# Variants of a minibinder against sigma factor 70 region 4

The starting design is a 76-residue minibinder that rests its second and third helices against a mostly helical surface of its target, an RNA polymerase sigma factor 70 region 4 type 2 domain-containing protein. Every structure here is modelled, and every verdict on binding comes from a prediction rather than a measurement.

Target sequence, which may be one domain of the protein: MKALKSFDYKILSGYMENYQTLVDEYKTQASEMSEQRYNRVEDVVKGITEVYNTATLQEQQLIKMLWWDKHPYDIIADVLGITENTIKHAREAILRRVAKASVYI

Starting binder sequence: STEDAVYALMRAGGADTDNPEQAQTELTKLLTNAKKMIADPKVGEGQKEQYRAQYAVMIKLYNEYWEIWHKEQPAN

Folding the sequences together gives this model.
């Protein structure tokens, strides 16, 4: 797997933030997408779904708080009982798993 | 009780406390405010201690609502 750069983490983080919108589009708007666009949306949706469903319970809570609820790092740290530095490392590890699962690379 | 006070604050902020997502959203606002008040040098130590007690309850309730939300998720 190629090393992810800062730009890649930004794109993957955007996919995480938009996951529910992509799921909705995938389920309801297939006829409005080109085949190429539909397949890319499918890859992203299924990749994130796989990563979330195979994550630990704490990782699942982190994913929800960080990308879907968009809470500040210090609040997330207090709720989960971990450090902000641990959140930073977990975020990058999750995004690398999403990159592989969503065929980003 | 401190828990009763936290529920009252959540409802005052407009959250339906039976809705896990609304509850967690409101709890995050309350946690943010409590942390701000605890750090504020103009806030008295007695009032800070009350905010600290509320903060601990807010963390507990957030995690209880997370478990409810998590159990309600459909399989994807």
């Amino acid at each position: 797997m190629k090393a992810l750069k800062s730009f890649d983490y930004k794109i993957l983080s955007g996919y995480m933030e938009n996951y529910q919108t992509l799921v909705d589009e995938y389920k309801t708007q297939a006829s409005e997408m080109s085949e190429q666009r539909y397949n890319r949306v499918e890859d992203v949706v299924k990749g994130i779904t796989e990563v979330y469903n195979t994550a630990t319970l704490q990782e699942q809570q982190l994913i929800k708080m960080l990308w879907w609820d968009k809470h500040p790092y210090d609040i997330i740290a207090d709720v989960l009982g971990i450090t902000e530095n641990t959140i930073k490392h977990a975020r990058e590890a999750i995004l690398r798993r999403v990159a592989k699962a969503s065929v980003y690379i | 009780s401190t828990e009763d006070a936290v529920y009252a604050l959540m409802r005052a902020g407009g959250a339906d406390t039976d809705n896990p997502e609304q509850a967690q959203t409101e709890l995050t606002k309350l946690l943010t405010n409590a942390k701000k008040m605890i750090a504020d040098p103009k806030v008295g130590e007695g009032q800070k201690e009350q905010y600290r007690a509320q903060y601990a309850v807010m963390i507990k309730l957030y995690n209880e609502y997370w478990e409810i939300w998590h159990k309600e998720q459909p399989a994807n």

The binder's helix 2 reaches target Lys64, His71, Asp74, Ile75 and Asp78. Its helix 3 runs from target Asp78 and Val79 past Met65 and Gln61 to Leu57 and Gln60. Each variant is compared with the baseline, the best design so far, which at first is the starting design.

1. Binder Trp66, on helix 3, lies against target Leu57, Gln60, Gln61 and Lys64. What does W66A do? Result: The mutation is predicted to destabilize the complex greatly. Ala66 only grazes target Gln61, and several nearby contacts rearrange. A methyl group probably cannot replace the broad surface that the indole ring offers this target helix.

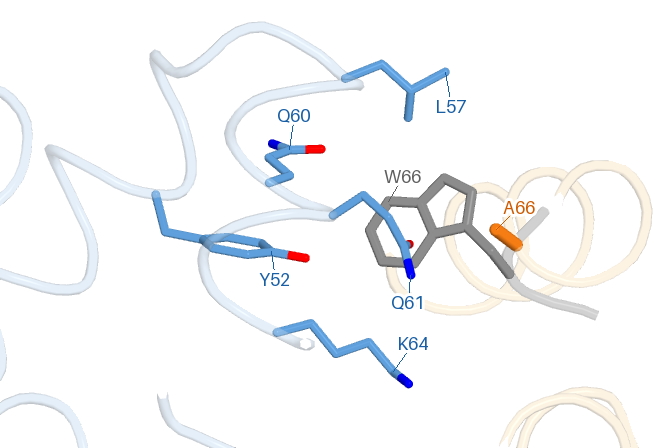
W66A beside target Leu57, Gln60, Gln61 and Lys64, with the old side chain in gray, the new one in orange and target residues in blue. Each close-up shows one of several predicted models, with close polar atoms joined by dashes; the text goes by what most predictions agree on, which may be fewer bonds.

2. Binder Gln24 hydrogen-bonds to target Lys64, while binder Leu31 meets target Ile75 and binder Ile59 meets target Asp78 and Val79. Binder Tyr62 sits against target Met65, His71 and Val79, hydrogen-bonding to the histidine. How does Q24S/L31M/I59V/Y62F fare? Result: A large destabilization is predicted. Met31 keeps its contact, but Ser24 loses hold, Val59 scarcely reaches its partners, and Phe62 gives up target His71. Lost hydrogen bonds and looser packing may both contribute.

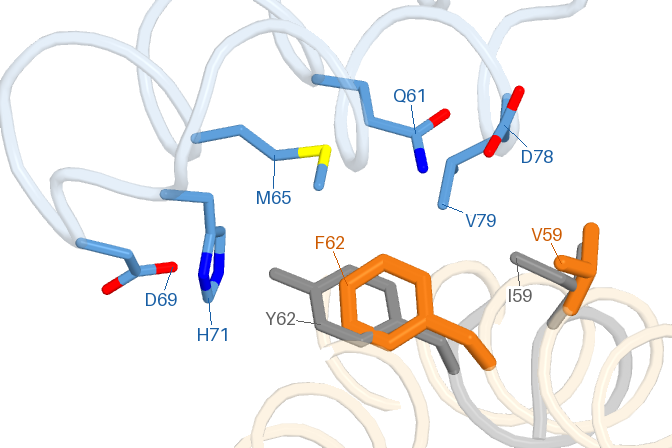
Y62F and I59V near target Met65, His71, Asp78 and Val79.

3. On helix 3, binder Asn63 hydrogen-bonds to target Gln61 and the backbone of Val79. What follows from N63V? Result: This variant is predicted to destabilize the complex severely. Val63 makes only glancing contact with target Val79. Valine is close to asparagine in size but has no polar group, so the missing hydrogen bonds are the likely cause.

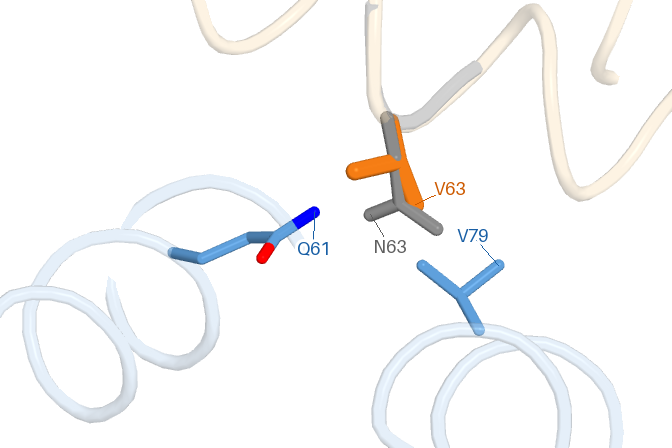
N63V with target Gln61 and Val79.

4. Asn76, at the end of the binder's tail, brushes target Thr49 and Asn53. What is the effect of N76Y? Result: Predicted stability is about the same, and the mutation is not kept. Tyr76 settles against target Val23, Lys27 and Val45, while binder Tyr62 loses its packing with target His71. The cost of ordering a flexible end may offset the added contact.

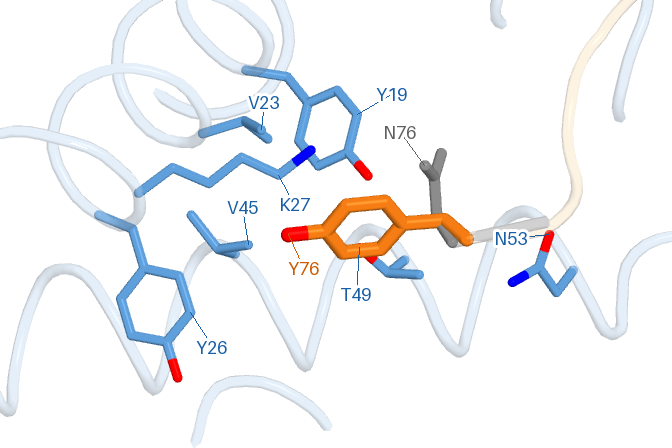
N76Y among target Val23, Lys27, Val45, Thr49 and Asn53.

5. On helix 2, binder Thr28 touches target Ile75 and hydrogen-bonds to His71, and binder Lys35 forms salt bridges with target Asp74 and Asp78. What if both change along with the packing residues Ile59 and Trp66, in T28R/K35M/I59M/W66F? Result: The set is predicted to destabilize the complex greatly. No reliable bound arrangement emerges, so new contacts cannot be read. Methionine's lack of charge and phenylalanine's smaller ring are plausible causes, though neither is isolated.

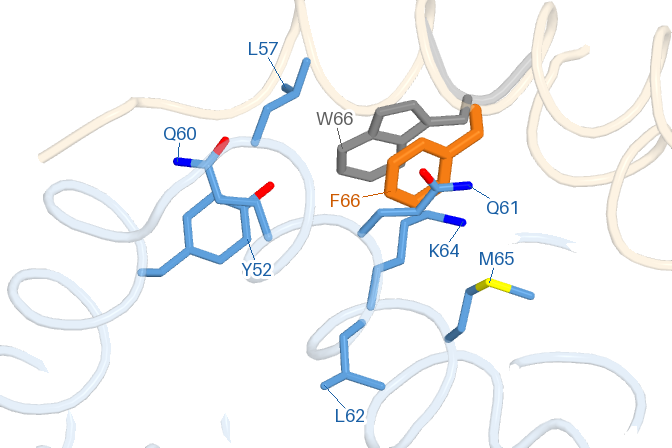
W66F, with the variant laid onto the earlier design's pose, near target Leu57, Gln60, Gln61 and Lys64.

6. Binder Ile59, Tyr62, Asn63 and Trp66 form a face of helix 3 that stretches from target Val79 to Leu57. How does it respond to I59V/Y62F/N63D/W66V? Result: Strong destabilization is predicted, and the binder cannot be placed with confidence. The mutations reduce packing surface and swap an amide for a carboxylate, which cannot donate hydrogen bonds. Any of them could share the blame.

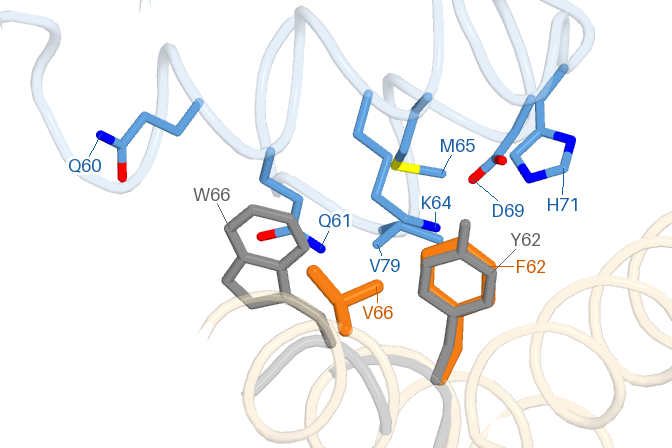
W66V and Y62F, superimposed on the earlier design's pose, with target Gln61, Lys64, Met65 and His71.

7. Near the end of helix 3, binder His70 leans on target Leu57 and hydrogen-bonds to target Gln60. What does H70Q change? Result: It is predicted to destabilize the complex. Gln70 preserves the hydrogen bond but loses the leucine contact, and binder Tyr62 stops packing against target His71. This suggests that the flat ring at position 70 contributes more than a hydrogen bond.

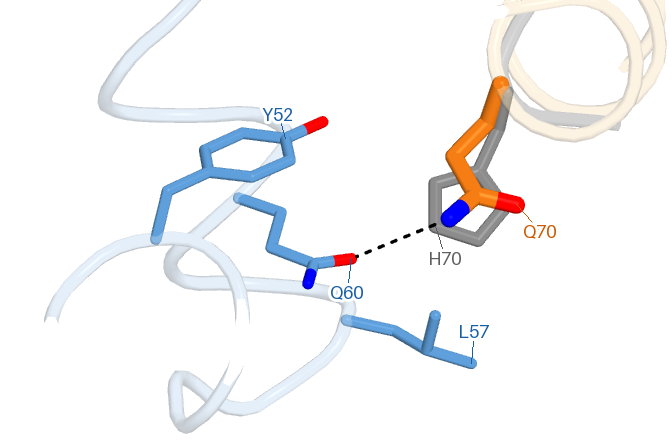
H70Q beside target Tyr52, Leu57 and Gln60.

8. Binder Tyr55 rests on target Asp78 and hydrogen-bonds to it, while binder Lys42, in a loop, has no lasting partner. What happens when they change together with Gln24 and Leu31, the partners of target Lys64 and Ile75, in Q24L/L31M/K42A/Y55A? Result: The combination is predicted to destabilize the complex. Met31 reaches target Val79 as well as Ile75, but Leu24 only skims target Lys64 and neither alanine engages. The lost polar contacts probably outweigh the extra packing.

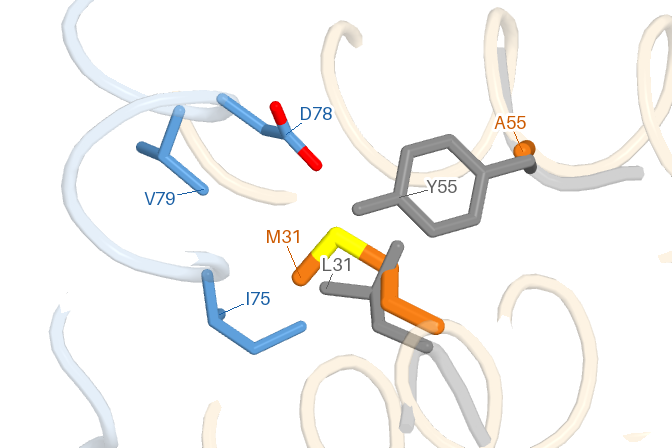
L31M and Y55A with target Ile75, Asp78 and Val79.

9. The ring of binder Trp66 covers target Leu57, Gln60, Gln61 and Lys64. How does the long, charged side chain of W66R compare? Result: Arginine is predicted to destabilize the complex greatly, leaving no dependable binding mode. As with alanine, loss of the broad aromatic surface is a likely reason. A positive charge beside target Lys64 may add to the cost.

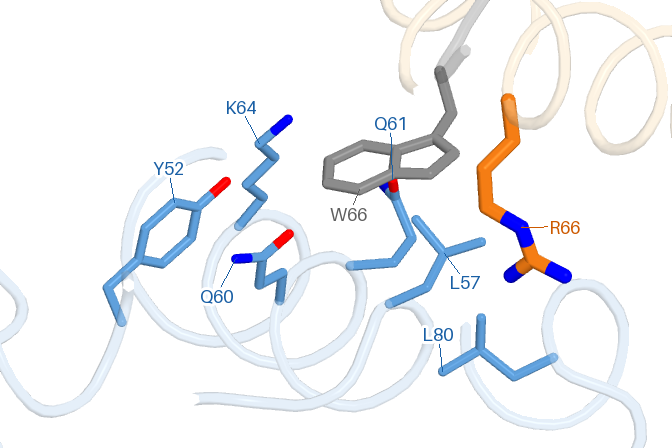
W66R near target Leu57, Gln60, Gln61 and Lys64.

10. Binder Leu31, Ile59 and Tyr62 together cover target Met65, Ile75 and Val79, and binder Lys35 pairs with target Asp74 and Asp78. What comes of L31K/K35R/I59K/Y62R? Result: The prediction is a heavily destabilized complex with no trustworthy placement of the binder. Although the target's aspartates might seem to invite positive charge, the patch beside them is nonpolar and would probably compensate poorly for stripping water from charged groups.

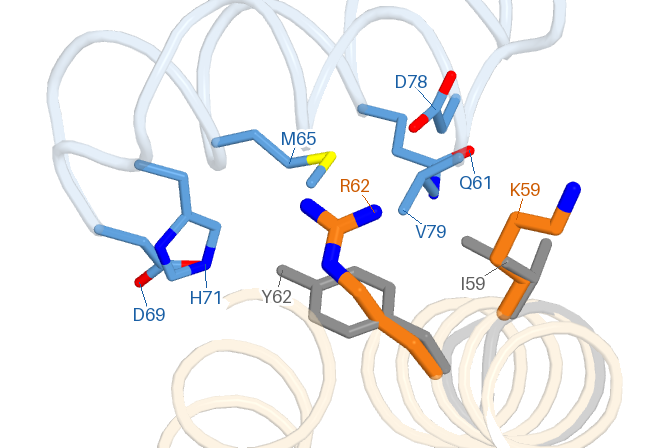
Y62R and I59K, overlaid on the earlier design's pose, near target Met65, His71, Asp78 and Val79.

11. Binder Tyr62 combines packing against target Met65, His71 and Val79 with a hydrogen bond to that histidine. What does Y62Q do alone? Result: This mutation is predicted to destabilize the complex sharply, and the binder's position becomes uncertain. Glutamine can form hydrogen bonds, but it presumably lacks the reach and nonpolar surface of tyrosine.

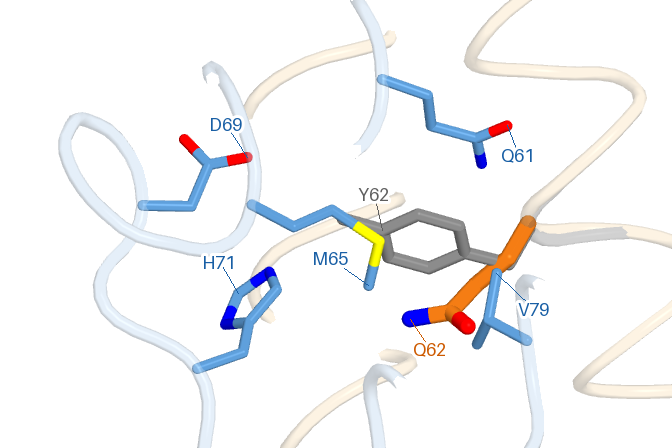
Y62Q, laid onto the earlier design's pose, with target Met65, His71 and Val79.

12. The amide of binder Asn63 links target Gln61 to the backbone of target Val79. How does N63K fare? Result: Lysine is predicted to destabilize the complex, though less than valine does. Lys63 lies against target Val79 but makes neither hydrogen bond. Both replacements point to the value of the amide, and lysine's packing may soften the loss.

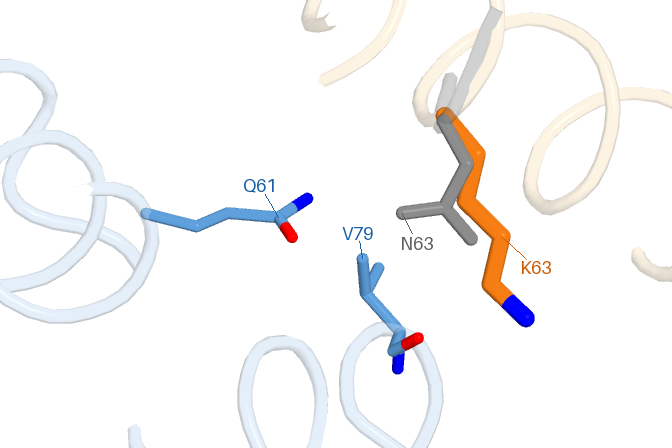
N63K beside target Gln61 and Val79.

13. Binder Glu21, on helix 2, has no persistent contact with the target. What happens with E21Q? Result: The mutation is predicted to stabilize the complex greatly, and this variant becomes the baseline. Gln21 hydrogen-bonds to target Lys64 and Asp69. A neutral amide can accept a hydrogen bond from lysine and donate one to aspartate, whereas glutamate is probably repelled by that aspartate.

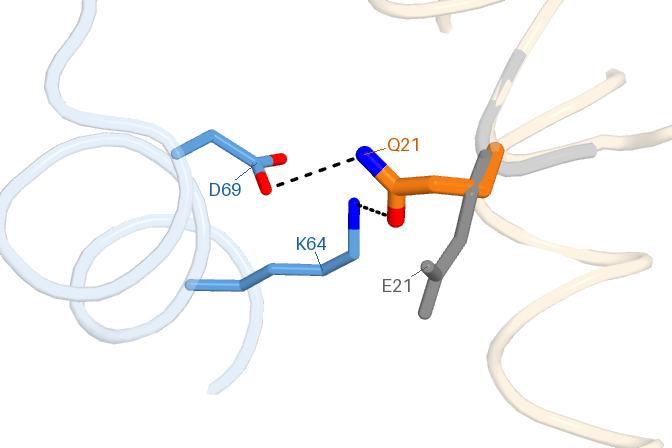
E21Q with target Lys64 and Asp69.

14. In the binder's tail, Ala75 has no regular target partner. What does the larger side chain of A75I do? Result: The predicted stability of the complex is essentially unchanged, so the baseline retains alanine. Ile75 just brushes target Asn53, probably burying too little surface to matter.

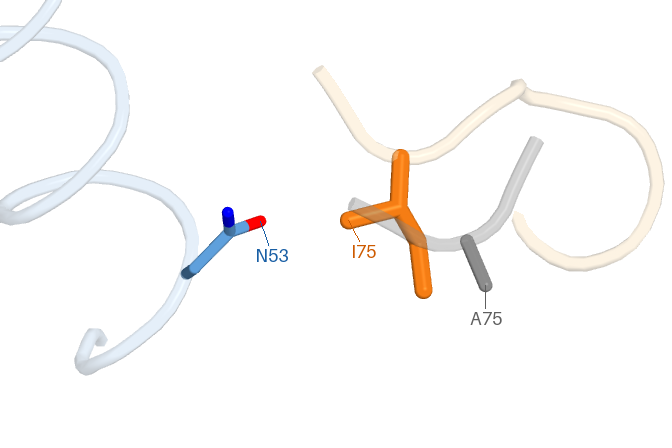
A75I near target Asn53.

15. Binder Glu67 follows Trp66 on helix 3 and makes no sustained target contact. What is the effect of E67L? Result: Leucine is predicted to stabilize the complex, and E67L joins E21Q in the baseline. Leu67 touches target Leu57 only lightly, which hardly explains the gain. Removing a charge at the edge of a nonpolar patch may help.

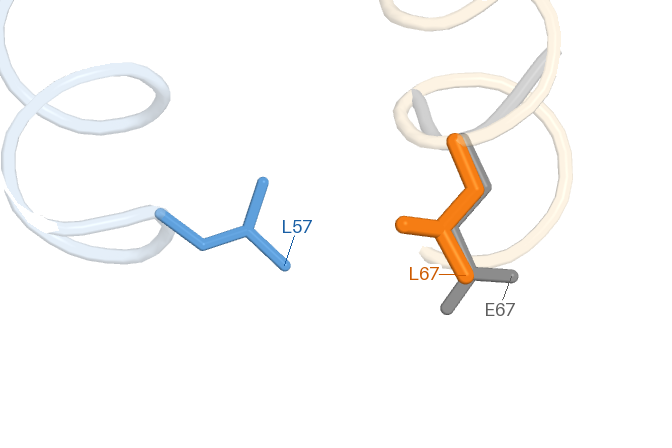
E67L beside target Leu57.

16. With Leu67 in place, binder Ala75 still lacks a consistent contact. How does A75I fare on this baseline? Result: Here it is predicted to destabilize the complex greatly, and it is not kept. Ile75 now nestles against target Tyr19, Tyr52 and Trp68. Such aromatic neighbours would ordinarily suit isoleucine, so the contacts do not explain the loss.

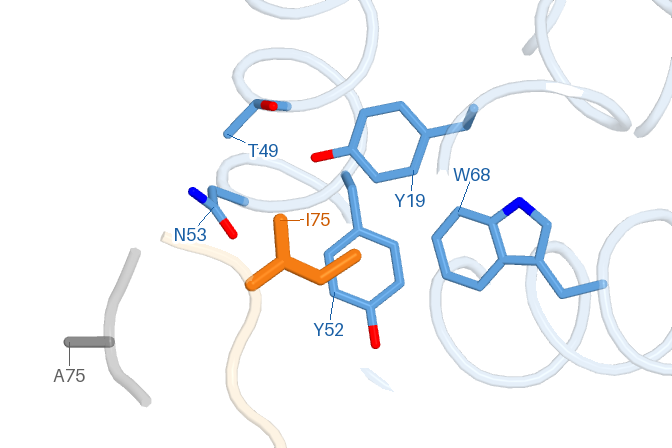
A75I, with the old binder laid onto the new pose, among target Tyr19, Tyr52 and Trp68.

17. Gln73, also in the binder's tail, does not steadily engage the target. What does shortening it with Q73N do? Result: Predicted stability holds about level, and the baseline stays as it is. Asn73 likewise finds no partner, although binder Ala75 now rests on target Asn53. Exchanging similar amides outside the contact surface probably matters little.

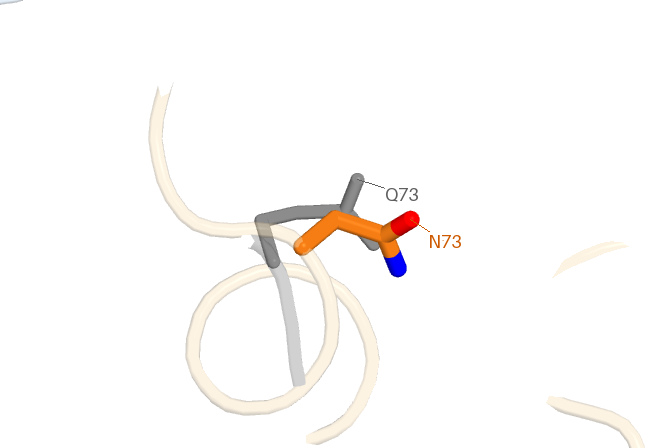
Q73N, with no target residue close enough to be drawn.

18. Binder Thr28 lies against target His71 and hydrogen-bonds to it, while binder Ala5 on helix 1 and Gln73 and Ala75 in the tail have no firm contacts. What follows from A5E/T28A/Q73N/A75I? Result: Together the mutations are predicted to stabilize the complex, and all are carried forward. Ile75 fits against target Tyr19, Tyr52 and Trp68 and makes a backbone hydrogen bond to target Asn53. Ala28 still meets target His71 but without the hydrogen bond, and Glu5 and Asn73 remain unengaged. A better anchored tail may contribute, but neither tail mutation helps alone, and no single change can take the credit.

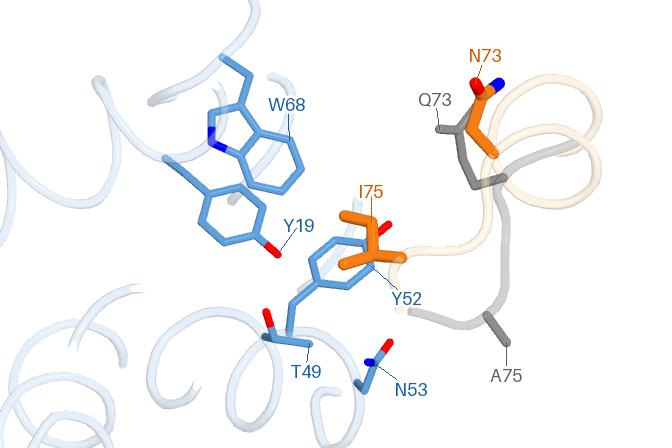
A75I and Q73N, with the old binder laid onto the new pose, near target Tyr19, Tyr52, Asn53 and Trp68.

The best design overall carries A5E/E21Q/T28A/E67L/Q73N/A75I and is predicted to form a far more stable complex than the starting design, with a confidently modelled interface.

Final binder sequence: STEDEVYALMRAGGADTDNPQQAQTELAKLLTNAKKMIADPKVGEGQKEQYRAQYAVMIKLYNEYWLIWHKENPIN

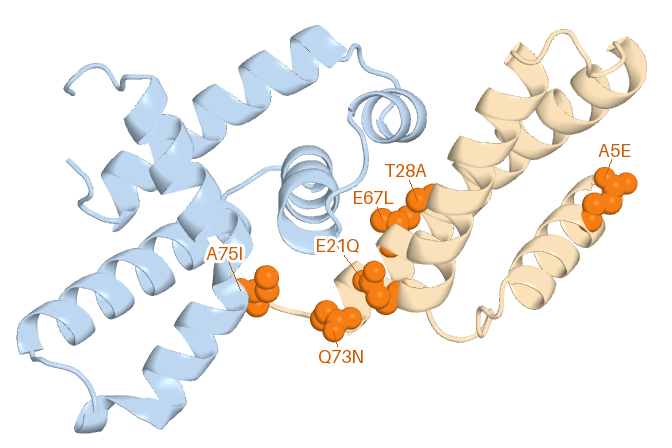
The whole final complex, with the target in pale blue, the binder in pale orange and side chains that differ from the start as orange spheres.

Against this target, the predictions favor an interface built on the binder's helix 3. Position 66 calls for a broad aromatic side chain, tryptophan, across target Leu57, Gln60, Gln61 and Lys64. Tyrosine at 62 covers target Met65 and Val79 while hydrogen-bonding to His71. Asparagine at 63 supplies an amide for target Gln61 and the Val79 backbone, and histidine at 70 combines packing with a hydrogen bond. At the edges, the predictions prefer neutral residues to glutamate: glutamine at 21, beside target Lys64 and Asp69, and leucine at 67, near target Leu57.

The favored design also keeps nonpolar Leu31 and Ile59 over target Ile75 and Val79, Gln24 at target Lys64, and Lys35 and Tyr55 at target Asp78, although these positions are varied only in groups. The changes to avoid, as predicted, are replacing the rings at 62 and 66 with small or flexible polar side chains, removing the amide at 63, and probably crowding charges onto the nonpolar patch. Extra packing in the tail is no guarantee of predicted stability, and isoleucine at 75 is favored only in combination with other mutations.